# Fitting an antibody to a DUF2442 protein

The surface this antibody covered centred on a short helix carrying an arginine and tyrosines. Beside it lay an acidic patch, a leucine on another helix, and several loops, including the start of the chain. The target was a DUF2442 domain-containing protein from Gammaproteobacteria incertae sedis.

Target sequence: MKLQSFQNTGFRFSLLFADGKNIMTDLQPLIGAHISEEDLASVRIDPDWGCLEFRDGAVDIEPATLYRYAANHRANHYDSQAA

Starting antibody Fv: VH: QVQLQQSDAELVKPGASVKISCKASGYNFTVDNMHWAKQKPEQGLEWIGYIYPKSGNTKYNEKFKGKATLTADKSSSTAYMQLNSLTSEDSAVYFCKRDDPDHWGQGTTLTVSS VL: DIQMTQSPASLSVSVGETVTITCRASENITLGLAWYQQKQGKSPQLLVYADFTLADGVPSRFSGSGSGTQYSLKINSLQSEDFGSYYCQHDRNGLLTFGGGTRLEIK

Here is the predicted structure of the unmutated complex.
Amino acid sequence: MKLQSFQNTGFRFSLLFADGKNIMTDLQPLIGAHISEEDLASVRIDPDWGCLEFRDGAVDIEPATLYRYAANHRANHYDSQAA
Amino acid sequence: QVQLQQSDAELVKPGASVKISCKASGYNFTVDNMHWAKQKPEQGLEWIGYIYPKSGNTKYNEKFKGKATLTADKSSSTAYMQLNSLTSEDSAVYFCKRDDPDHWGQGTTLTVSS
Amino acid sequence: DIQMTQSPASLSVSVGETVTITCRASENITLGLAWYQQKQGKSPQLLVYADFTLADGVPSRFSGSGSGTQYSLKINSLQSEDFGSYYCQHDRNGLLTFGGGTRLEIK
């Protein structure tokens, strides 16, 4: 599922996918071992491949991986209690 | 719930063509890549390629260029794979799968026999 | 092109044992590795994705580990339903590459 757009505050992301779903997730468990909070300033969607990239492409998340992770790790007020 | 329902097993002669279908339900078919994979009984899984149904854009494993043709019908939420010039090497189980790693079709067995 | 080399090709073990299956990539990978279980006559089922993330509904006796070019799937206290084949897979830009598989058989 392709990623259309995102917004973030630190490691907490709001992700809009091509199917119209907007999913909020904490990406720290997934990427925190690979990138720092300072590295988040350069996060972008790769215009050619559609991956979410960090550190100028040193760390990438494929859209399919991101969609699966986000769907199973929702970070809204009630989902944070299920983790 | 997401379902990928593939067409029934096929028994065909060498030199023929076959078209395997994968009908999707429970998600937005048009905006998610559909992948195809081959599995021979004595071998592992091989990726064939994908189609993005909204645009019809395809990407193929180089090994399957000219062998496989991927298409999609958005109105019926059905992906298709056509295999041409069949030989015994094409006898396998063929799977469709979403980009989402957790959704696979049930497989379609193709037997190419003289 | 990334090559995925999986070992062992087959393994004969008893219920209750601990199993480790290894996948080696030809170059460094990050967040692109998945593991599948496939029972005979069935579709592959996702166990682990994004290197170490356990798929929903998968028992905690399954775990992923590794870094760089070497990754492992561990099965603690093997159960009778765990026999079958296991595949690693790498995804880069929608291009999928599967490992050669590991057949896990009852001893």
């Amino acid at each position: 599922m392709k990623l259309q757009s995102f917004q973030n505050t630190g490691f907490r992301f709001s992700l809009l996918f091509a199917d119209g779903k907007n999913i909020m997730t904490d990406l720290q468990p997934l990427i925190g071992a690979h990138i720092s909070e300072e590295d988040l300033a350069s996060v972008r969607i790769d215009p050619d491949w559609g991956c979410l990239e960090f550190r100028d492409g040193a760390v990438d998340i494929e859209p399919a991986t991101l969609y699966r992770y986000a769907a199973n790790h929702r970070a809204n007020h009630y989902d944070s209690q299920a983790a | 719930q997401v379902q990928l329902q593939q067409s029934d097993a096929e028994l065909v002669k060498p030199g023929a063509s076959v078209k395997i279908s994968c009908k999707a339900s429970g998600y937005n078919f048009t905006v998610d890549n559909m992948h195809w994979a081959k599995q021979k009984p004595e071998q592992g899984l091989e990726w064939i390629g994908y189609i993005y149904p909204k645009s019809g854009n395809t990407k193929y494993n180089e090994k399957f260029k000219g062998k496989a043709t991927l298409t999609a019908d958005k109105s019926s939420s059905t992906a298709y794979m056509q295999l041409n010039s069949l030989t015994s090497e094409d006898s396998a189980v063929y799977f469709c799968k979403r980009d989402d790693p957790d959704h696979w079709g049930q497989g379609t067995t193709l037997t190419v026999s003289s | 092109d990334i090559q995925m080399t999986q070992s062992p090709a087959s393994l004969s073990v008893s219920v209750g044992e601990t199993v480790t299956i290894t996948c080696r990539a030809s170059e460094n990978i990050t967040l692109g590795l998945a593991w599948y279980q496939q029972k005979q006559g069935k579709s592959p089922q996702l166990l682990v994705y994004a290197d170490f993330t356990l798929a929903d509904g998968v028992p905690s006796r399954f775990s992923g580990s590794g870094s760089g070019t070497q990754y492992s799937l561990k099965i603690n206290s093997l159960q009778s339903e765990d026999f079958g084949s296991y595949y690693c897979q790498h995804d880069r830009n929608g291009l999928l590459t599967f490992g050669g598989g590991t057949r896990l058989e009852i001893k």

Numbering runs sequentially along each chain. All structures and binding effects here were model predictions, and experiments might show otherwise.

At the outset, the first heavy-chain binding loop, CDR-H1, rested on target M1, A18 and D19, while CDR-H3 met target A64 and R68. The light chain covered target L30, H34, W49, E62, R68 and Y69. Each mutant was built on the running best and compared with it.

Mutant 1. Consider light-chain Y49R and T53R. Relative to the starting design, predicted affinity fell sharply. Light-chain Y49, a framework residue, had leaned against target R68 and Y69, and light-chain T53 in CDR-L2 had also touched that tyrosine. The mutant could not be placed reliably, so its contacts were unknown. Added positive charge near target R68 was a plausible problem. Neither change was kept.

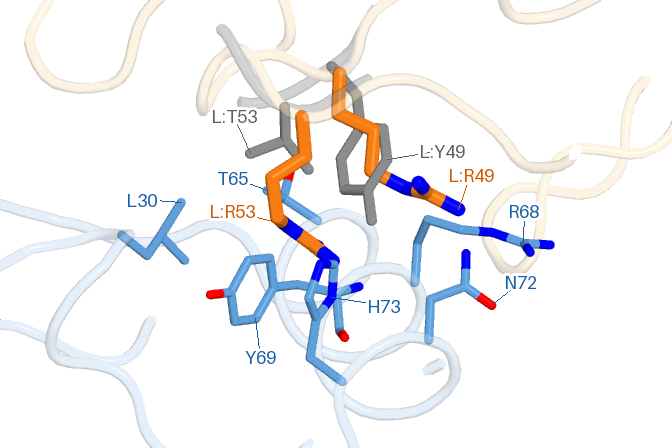
Light-chain Y49R and T53R overlaid on the earlier pose, with old side chains gray, new ones orange, and target residues, including R68 and Y69, blue. These views use one predicted model apiece and draw its polar contacts as dashes; a bond that most other predictions lack is treated as absent in the text.

Mutant 2. Taken together, light-chain D91P and G94A appeared to disfavor binding in the model. Within CDR-L3, the proline removed a negative charge close to target E62, and the alanine's backbone gained a hydrogen bond to that glutamate. However, light-chain T30 lost target H34, and light-chain T53 lost target Y69. The altered loop may have shifted how the light chain sat. The pair was dropped.

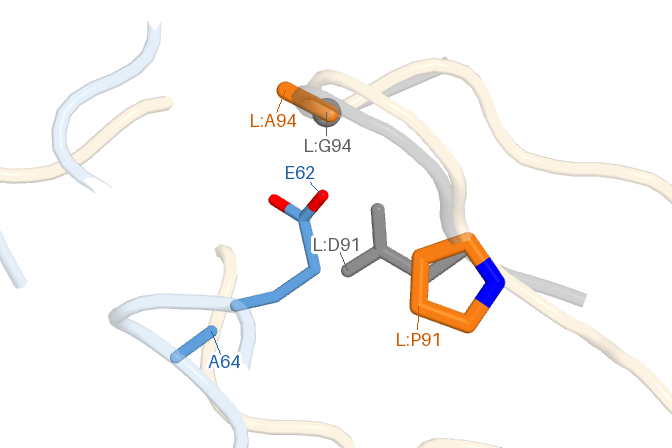
Light-chain D91P and G94A beside target E62 and A64.

Mutant 3. Our model estimated that heavy-chain D100R and D102Y greatly diminished binding. Both CDR-H3 aspartates had met target R68, the first through a salt bridge. No dependable pose emerged for the mutant, but replacing acids with an arginine and a bulky ring probably suited that positive neighbour poorly. The starting design stayed.

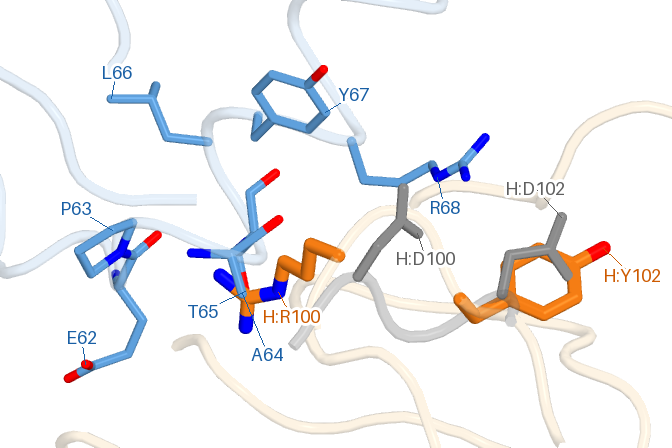
Heavy-chain D100R and D102Y overlaid on the earlier pose, along target residues E62 to R68.

Mutant 4. For heavy-chain D99L with light-chain A50V, predicted affinity was severely compromised. The CDR-H3 aspartate had rested on target A64, while the CDR-L2 alanine had only grazed target L30 and T65. Both replacements added hydrophobic bulk, but the resulting complex was too uncertain for contacts to explain the loss. Both were discarded.

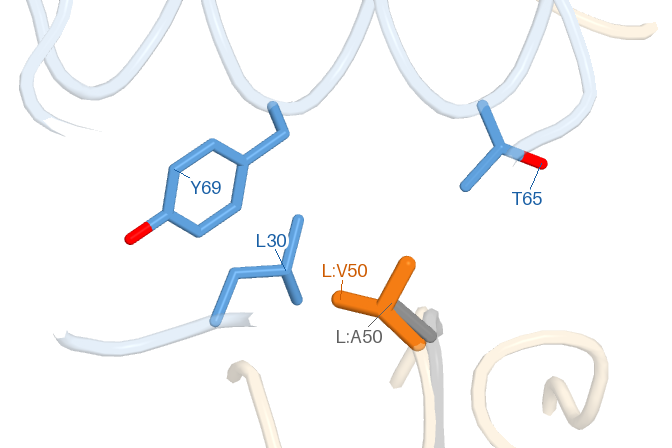
Light-chain A50V with target L30, T65 and Y69.

Mutant 5. With heavy-chain P101L and light-chain R92K, the computed binding outlook was positive. The CDR-H3 proline had touched target R68, and leucine reached target A64 as well. In CDR-L3, the arginine had merely brushed target E62, whereas lysine formed a salt bridge with target D60. Nearby, heavy-chain D99 traded target A64 for a backbone hydrogen bond with target M1, and heavy-chain D100 gained contact with target Y67 and a backbone hydrogen bond to target R68. Removing proline may have let the loop settle, though either change could have driven the gain. This became the running best.

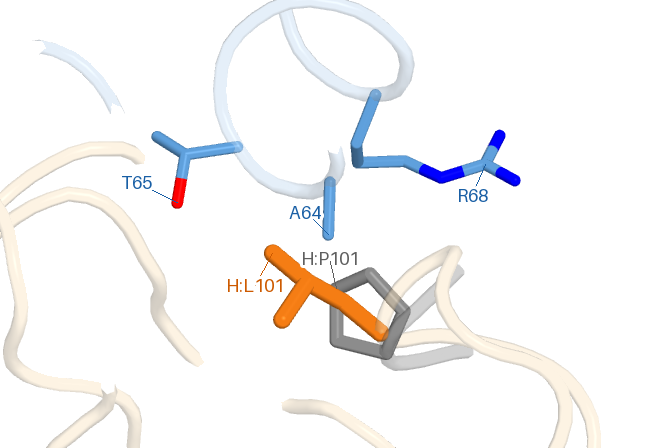
Heavy-chain P101L with target A64, T65 and R68.

Mutant 6. Consider heavy-chain N33F and light-chain Y49Q. Against the new running best, predicted affinity was much lower. The CDR-H1 asparagine had been at the fringe of target K2 and W49, and the tyrosine had lain against target R68 and Y69. The model found no trustworthy placement. As in mutant 1, a ring facing the helix was gone, although crowding by the new phenylalanine could also have mattered. Neither change survived.

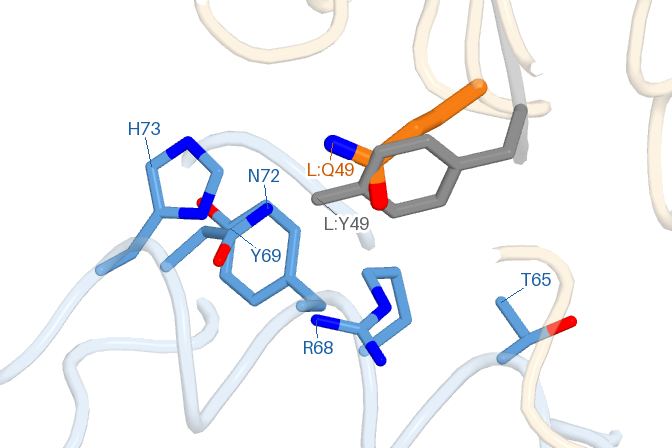
Light-chain Y49Q overlaid on the earlier pose, near target T65, R68 and Y69.

Mutant 7. As a pair, light-chain D56S and K92N appeared to disfavor modelled binding strongly. The CDR-L2 aspartate had contacted target N72, and the lysine had paired with target D60. The new pose was uncertain, but neutral asparagine cannot form a salt bridge, which may account for part of the loss. The running best was unchanged.

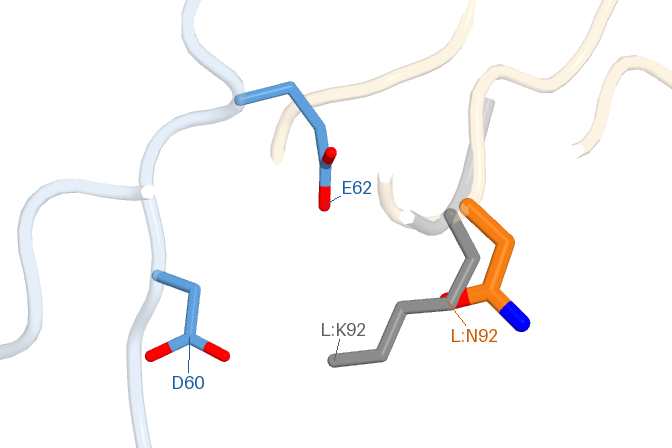
Light-chain K92N overlaid on the earlier pose, near target D60 and E62.

Mutant 8. Our model estimated that heavy-chain R98G and light-chain A50V weakened binding considerably. The CDR-H3 arginine had skimmed target M1 and Y67, and glycine made no lasting contact. Valine pressed against target L30 and T65, which alanine had hardly reached. Contacts shifted elsewhere too: heavy-chain V31 gained a backbone hydrogen bond with target M1 as heavy-chain D99 lost its own, and light-chain L46 met target R68 as heavy-chain D100 lost its salt bridge there. Glycine may have loosened the loop, or valine may have acted as a wedge. The mutant was set aside.

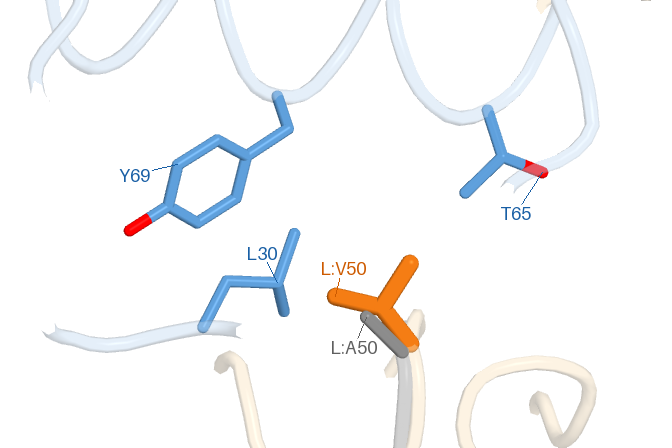
Light-chain A50V facing target L30, T65 and Y69.

Mutant 9. For light-chain G32K and F52Y, predicted affinity improved. Neither old residue had touched the target consistently. The new CDR-L1 lysine formed a salt bridge with target D60, hydrogen-bonded to its backbone and lay against target E62. The CDR-L2 tyrosine rested on target L30 and hydrogen-bonded to its backbone, something phenylalanine's side chain cannot do. These gains apparently outweighed losses elsewhere, including light-chain L31's contact with target L30. Both changes joined the running best, with their separate contributions unresolved.

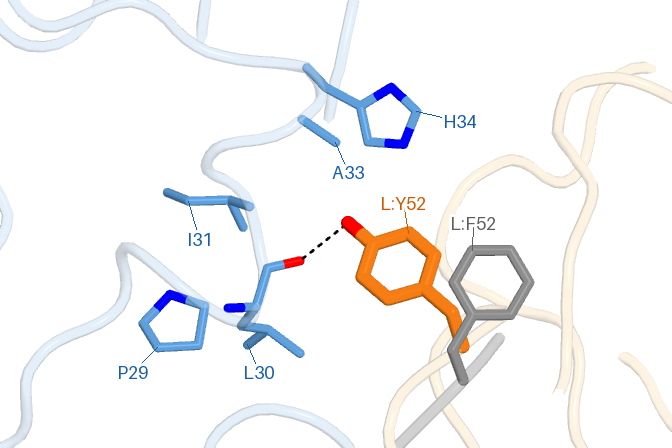
Light-chain F52Y with target P29, L30, I31 and H34.

Mutant 10. With light-chain T30Q and A50W, the computed binding outlook was strongly negative. In CDR-L1, glutamine kept little of threonine's contact with target H34. Tryptophan reached much further than alanine, touching target L30, D60, I61 and T65 and hydrogen-bonding to the leucine's backbone. Meanwhile, light-chain Y52 lost its bond to that backbone, light-chain Y49 lost target Y69, and light-chain D91 approached the like charge of target E62. The large ring may have displaced its neighbours, and a new salt bridge from light-chain K32 to target E62 did not compensate. Neither change was kept.

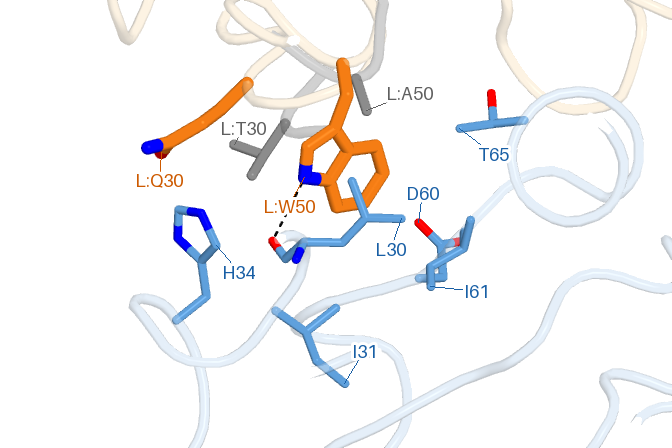
Light-chain A50W and T30Q among target L30, H34, D60, I61 and T65.

Mutant 11. Consider light-chain Y49H and Y52D. Relative to the running best, predicted affinity dropped steeply. Histidine retained the tyrosine's contacts with target R68 and Y69 but lost target T65. Aspartate gave up both the packing and the hydrogen bond at target L30, although light-chain L31 regained contact there. A smaller, more polar ring, or a charge near that leucine, could have been costly. The pair was rejected.

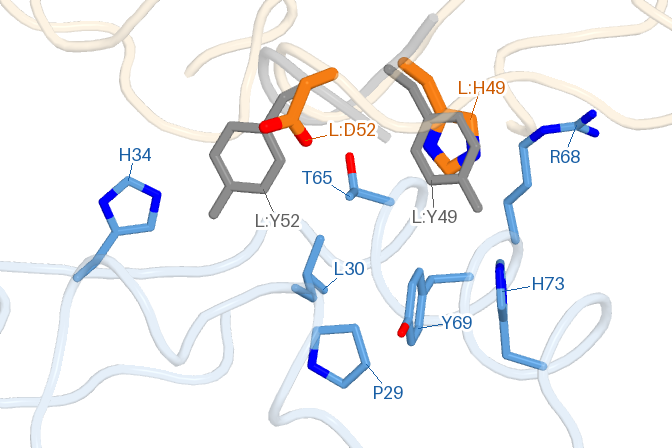
Light-chain Y49H and Y52D near target L30, T65, R68 and Y69.

Mutant 12. Taken together, heavy-chain D99L and D100Y appeared to disfavor binding in the model. In the running best, both aspartates now touched target A64, with the first hydrogen-bonded to the backbone of target M1 and the second near the like charge of target E62. Leucine kept only the packing, while tyrosine took over the hydrogen bond and touched target M1, A64 and Y67. Yet heavy-chain D32 lost its hold on target M1, and light-chain D91 lost target E62. The new contacts may have been worth less than those displaced. The aspartates stayed.

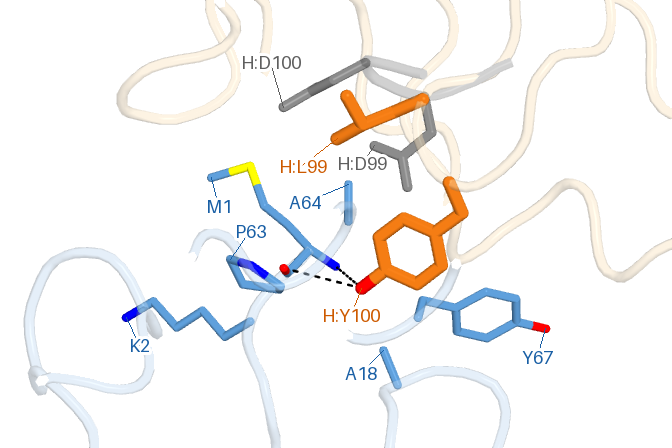
Heavy-chain D99L and D100Y near target M1, A64 and Y67, with the old binder overlaid on the new pose.

Mutant 13. Our model estimated that light-chain Y52S and G94Y diminished binding. Serine lost the tyrosine's hold on target L30. In CDR-L3, where glycine had only grazed target E62, the new tyrosine met target W49 and P63 and hydrogen-bonded to the tryptophan's backbone. Light-chain D91 also slipped off target E62, so the added bulk may have disturbed this loop. Neither change went forward.

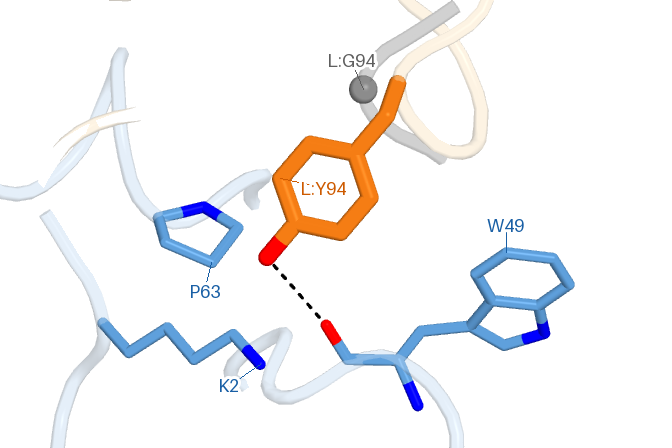
Light-chain G94Y with target K2, W49 and P63.

Mutant 14. For heavy-chain R98L with light-chain D91E, predicted affinity was compromised. Leucine lost the arginine's faint contacts with target M1 and Y67. Aspartate had rested against target E62, and the longer glutamate brought its negative charge close to that acid. Repulsion was a reasonable explanation, though the arginine might also have supported CDR-H3. The running best stood.

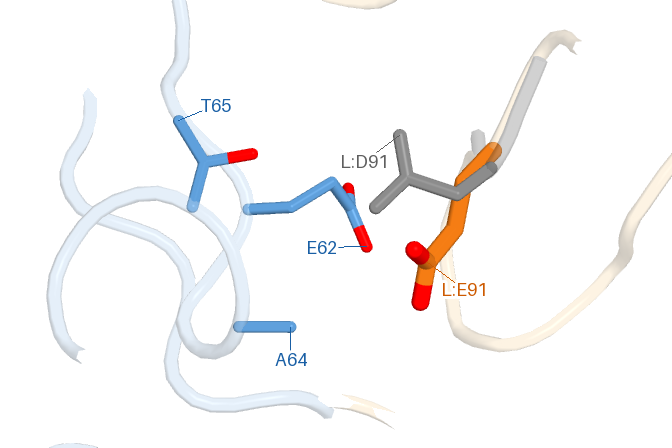
Light-chain D91E beside target E62, A64 and T65.

Mutant 15. With light-chain Y49F and Y52V, the computed binding outlook was roughly neutral. Phenylalanine kept target R68 and Y69 but lost target T65, and valine let go of target L30. Mutant 11 had shed the same contacts and fared far worse, so contacts alone did not explain the difference. These positions may tolerate nonpolar replacements better than polar ones, and neither tyrosine hydroxyl seemed essential. The running best was retained.

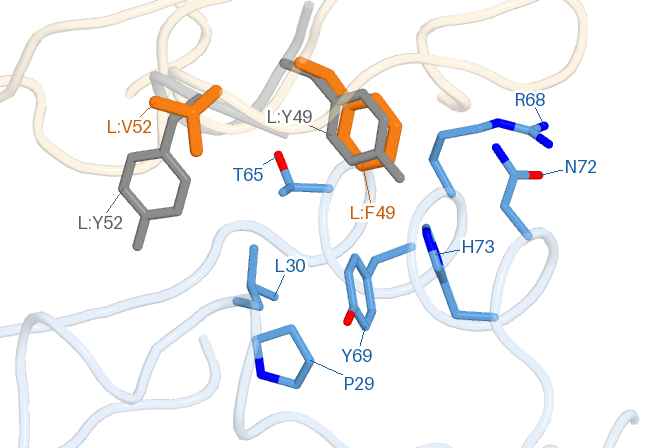
Light-chain Y49F and Y52V near target L30, T65, R68 and Y69.

The best design overall was mutant 9, carrying heavy-chain P101L and light-chain G32K, F52Y and R92K. It was predicted to bind far better than the start, with a confidently modelled interface.

Final sequence: VH: QVQLQQSDAELVKPGASVKISCKASGYNFTVDNMHWAKQKPEQGLEWIGYIYPKSGNTKYNEKFKGKATLTADKSSSTAYMQLNSLTSEDSAVYFCKRDDLDHWGQGTTLTVSS VL: DIQMTQSPASLSVSVGETVTITCRASENITLKLAWYQQKQGKSPQLLVYADYTLADGVPSRFSGSGSGTQYSLKINSLQSEDFGSYYCQHDKNGLLTFGGGTRLEIK

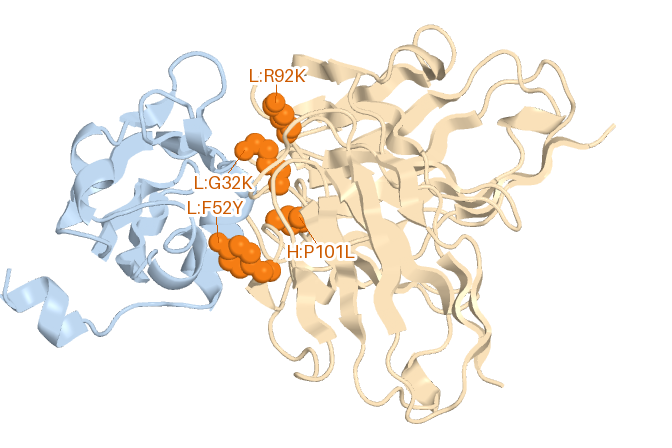
The final complex, with the target pale blue, the binder pale orange and the side chains that differ from the start as orange spheres.

For this target, the predictions favored positive charge facing the acidic patch at D60 and E62, supplied by light-chain K32 and K92. Along target T65, R68 and Y69, they favored tyrosine or phenylalanine at light-chain 49, alongside leucine at heavy-chain 101. Near target L30, light-chain 52 suited tyrosine, with valine apparently tolerated. Heavy-chain V31, D32 and D99 held target M1 through packing and hydrogen bonds, while light-chain T30 and L31 covered target H34.

The predictions discouraged new arginines near target R68, a longer acid near target E62, polar replacements for light-chain Y49, extra bulk at light-chain A50, and replacing heavy-chain R98, D99 or D100. Because changes always came in pairs, these preferences remain inferences. Larger side chains often gained contacts while predicted binding fell, so the predictions favored adding reach only where the neighbouring residues could accommodate it.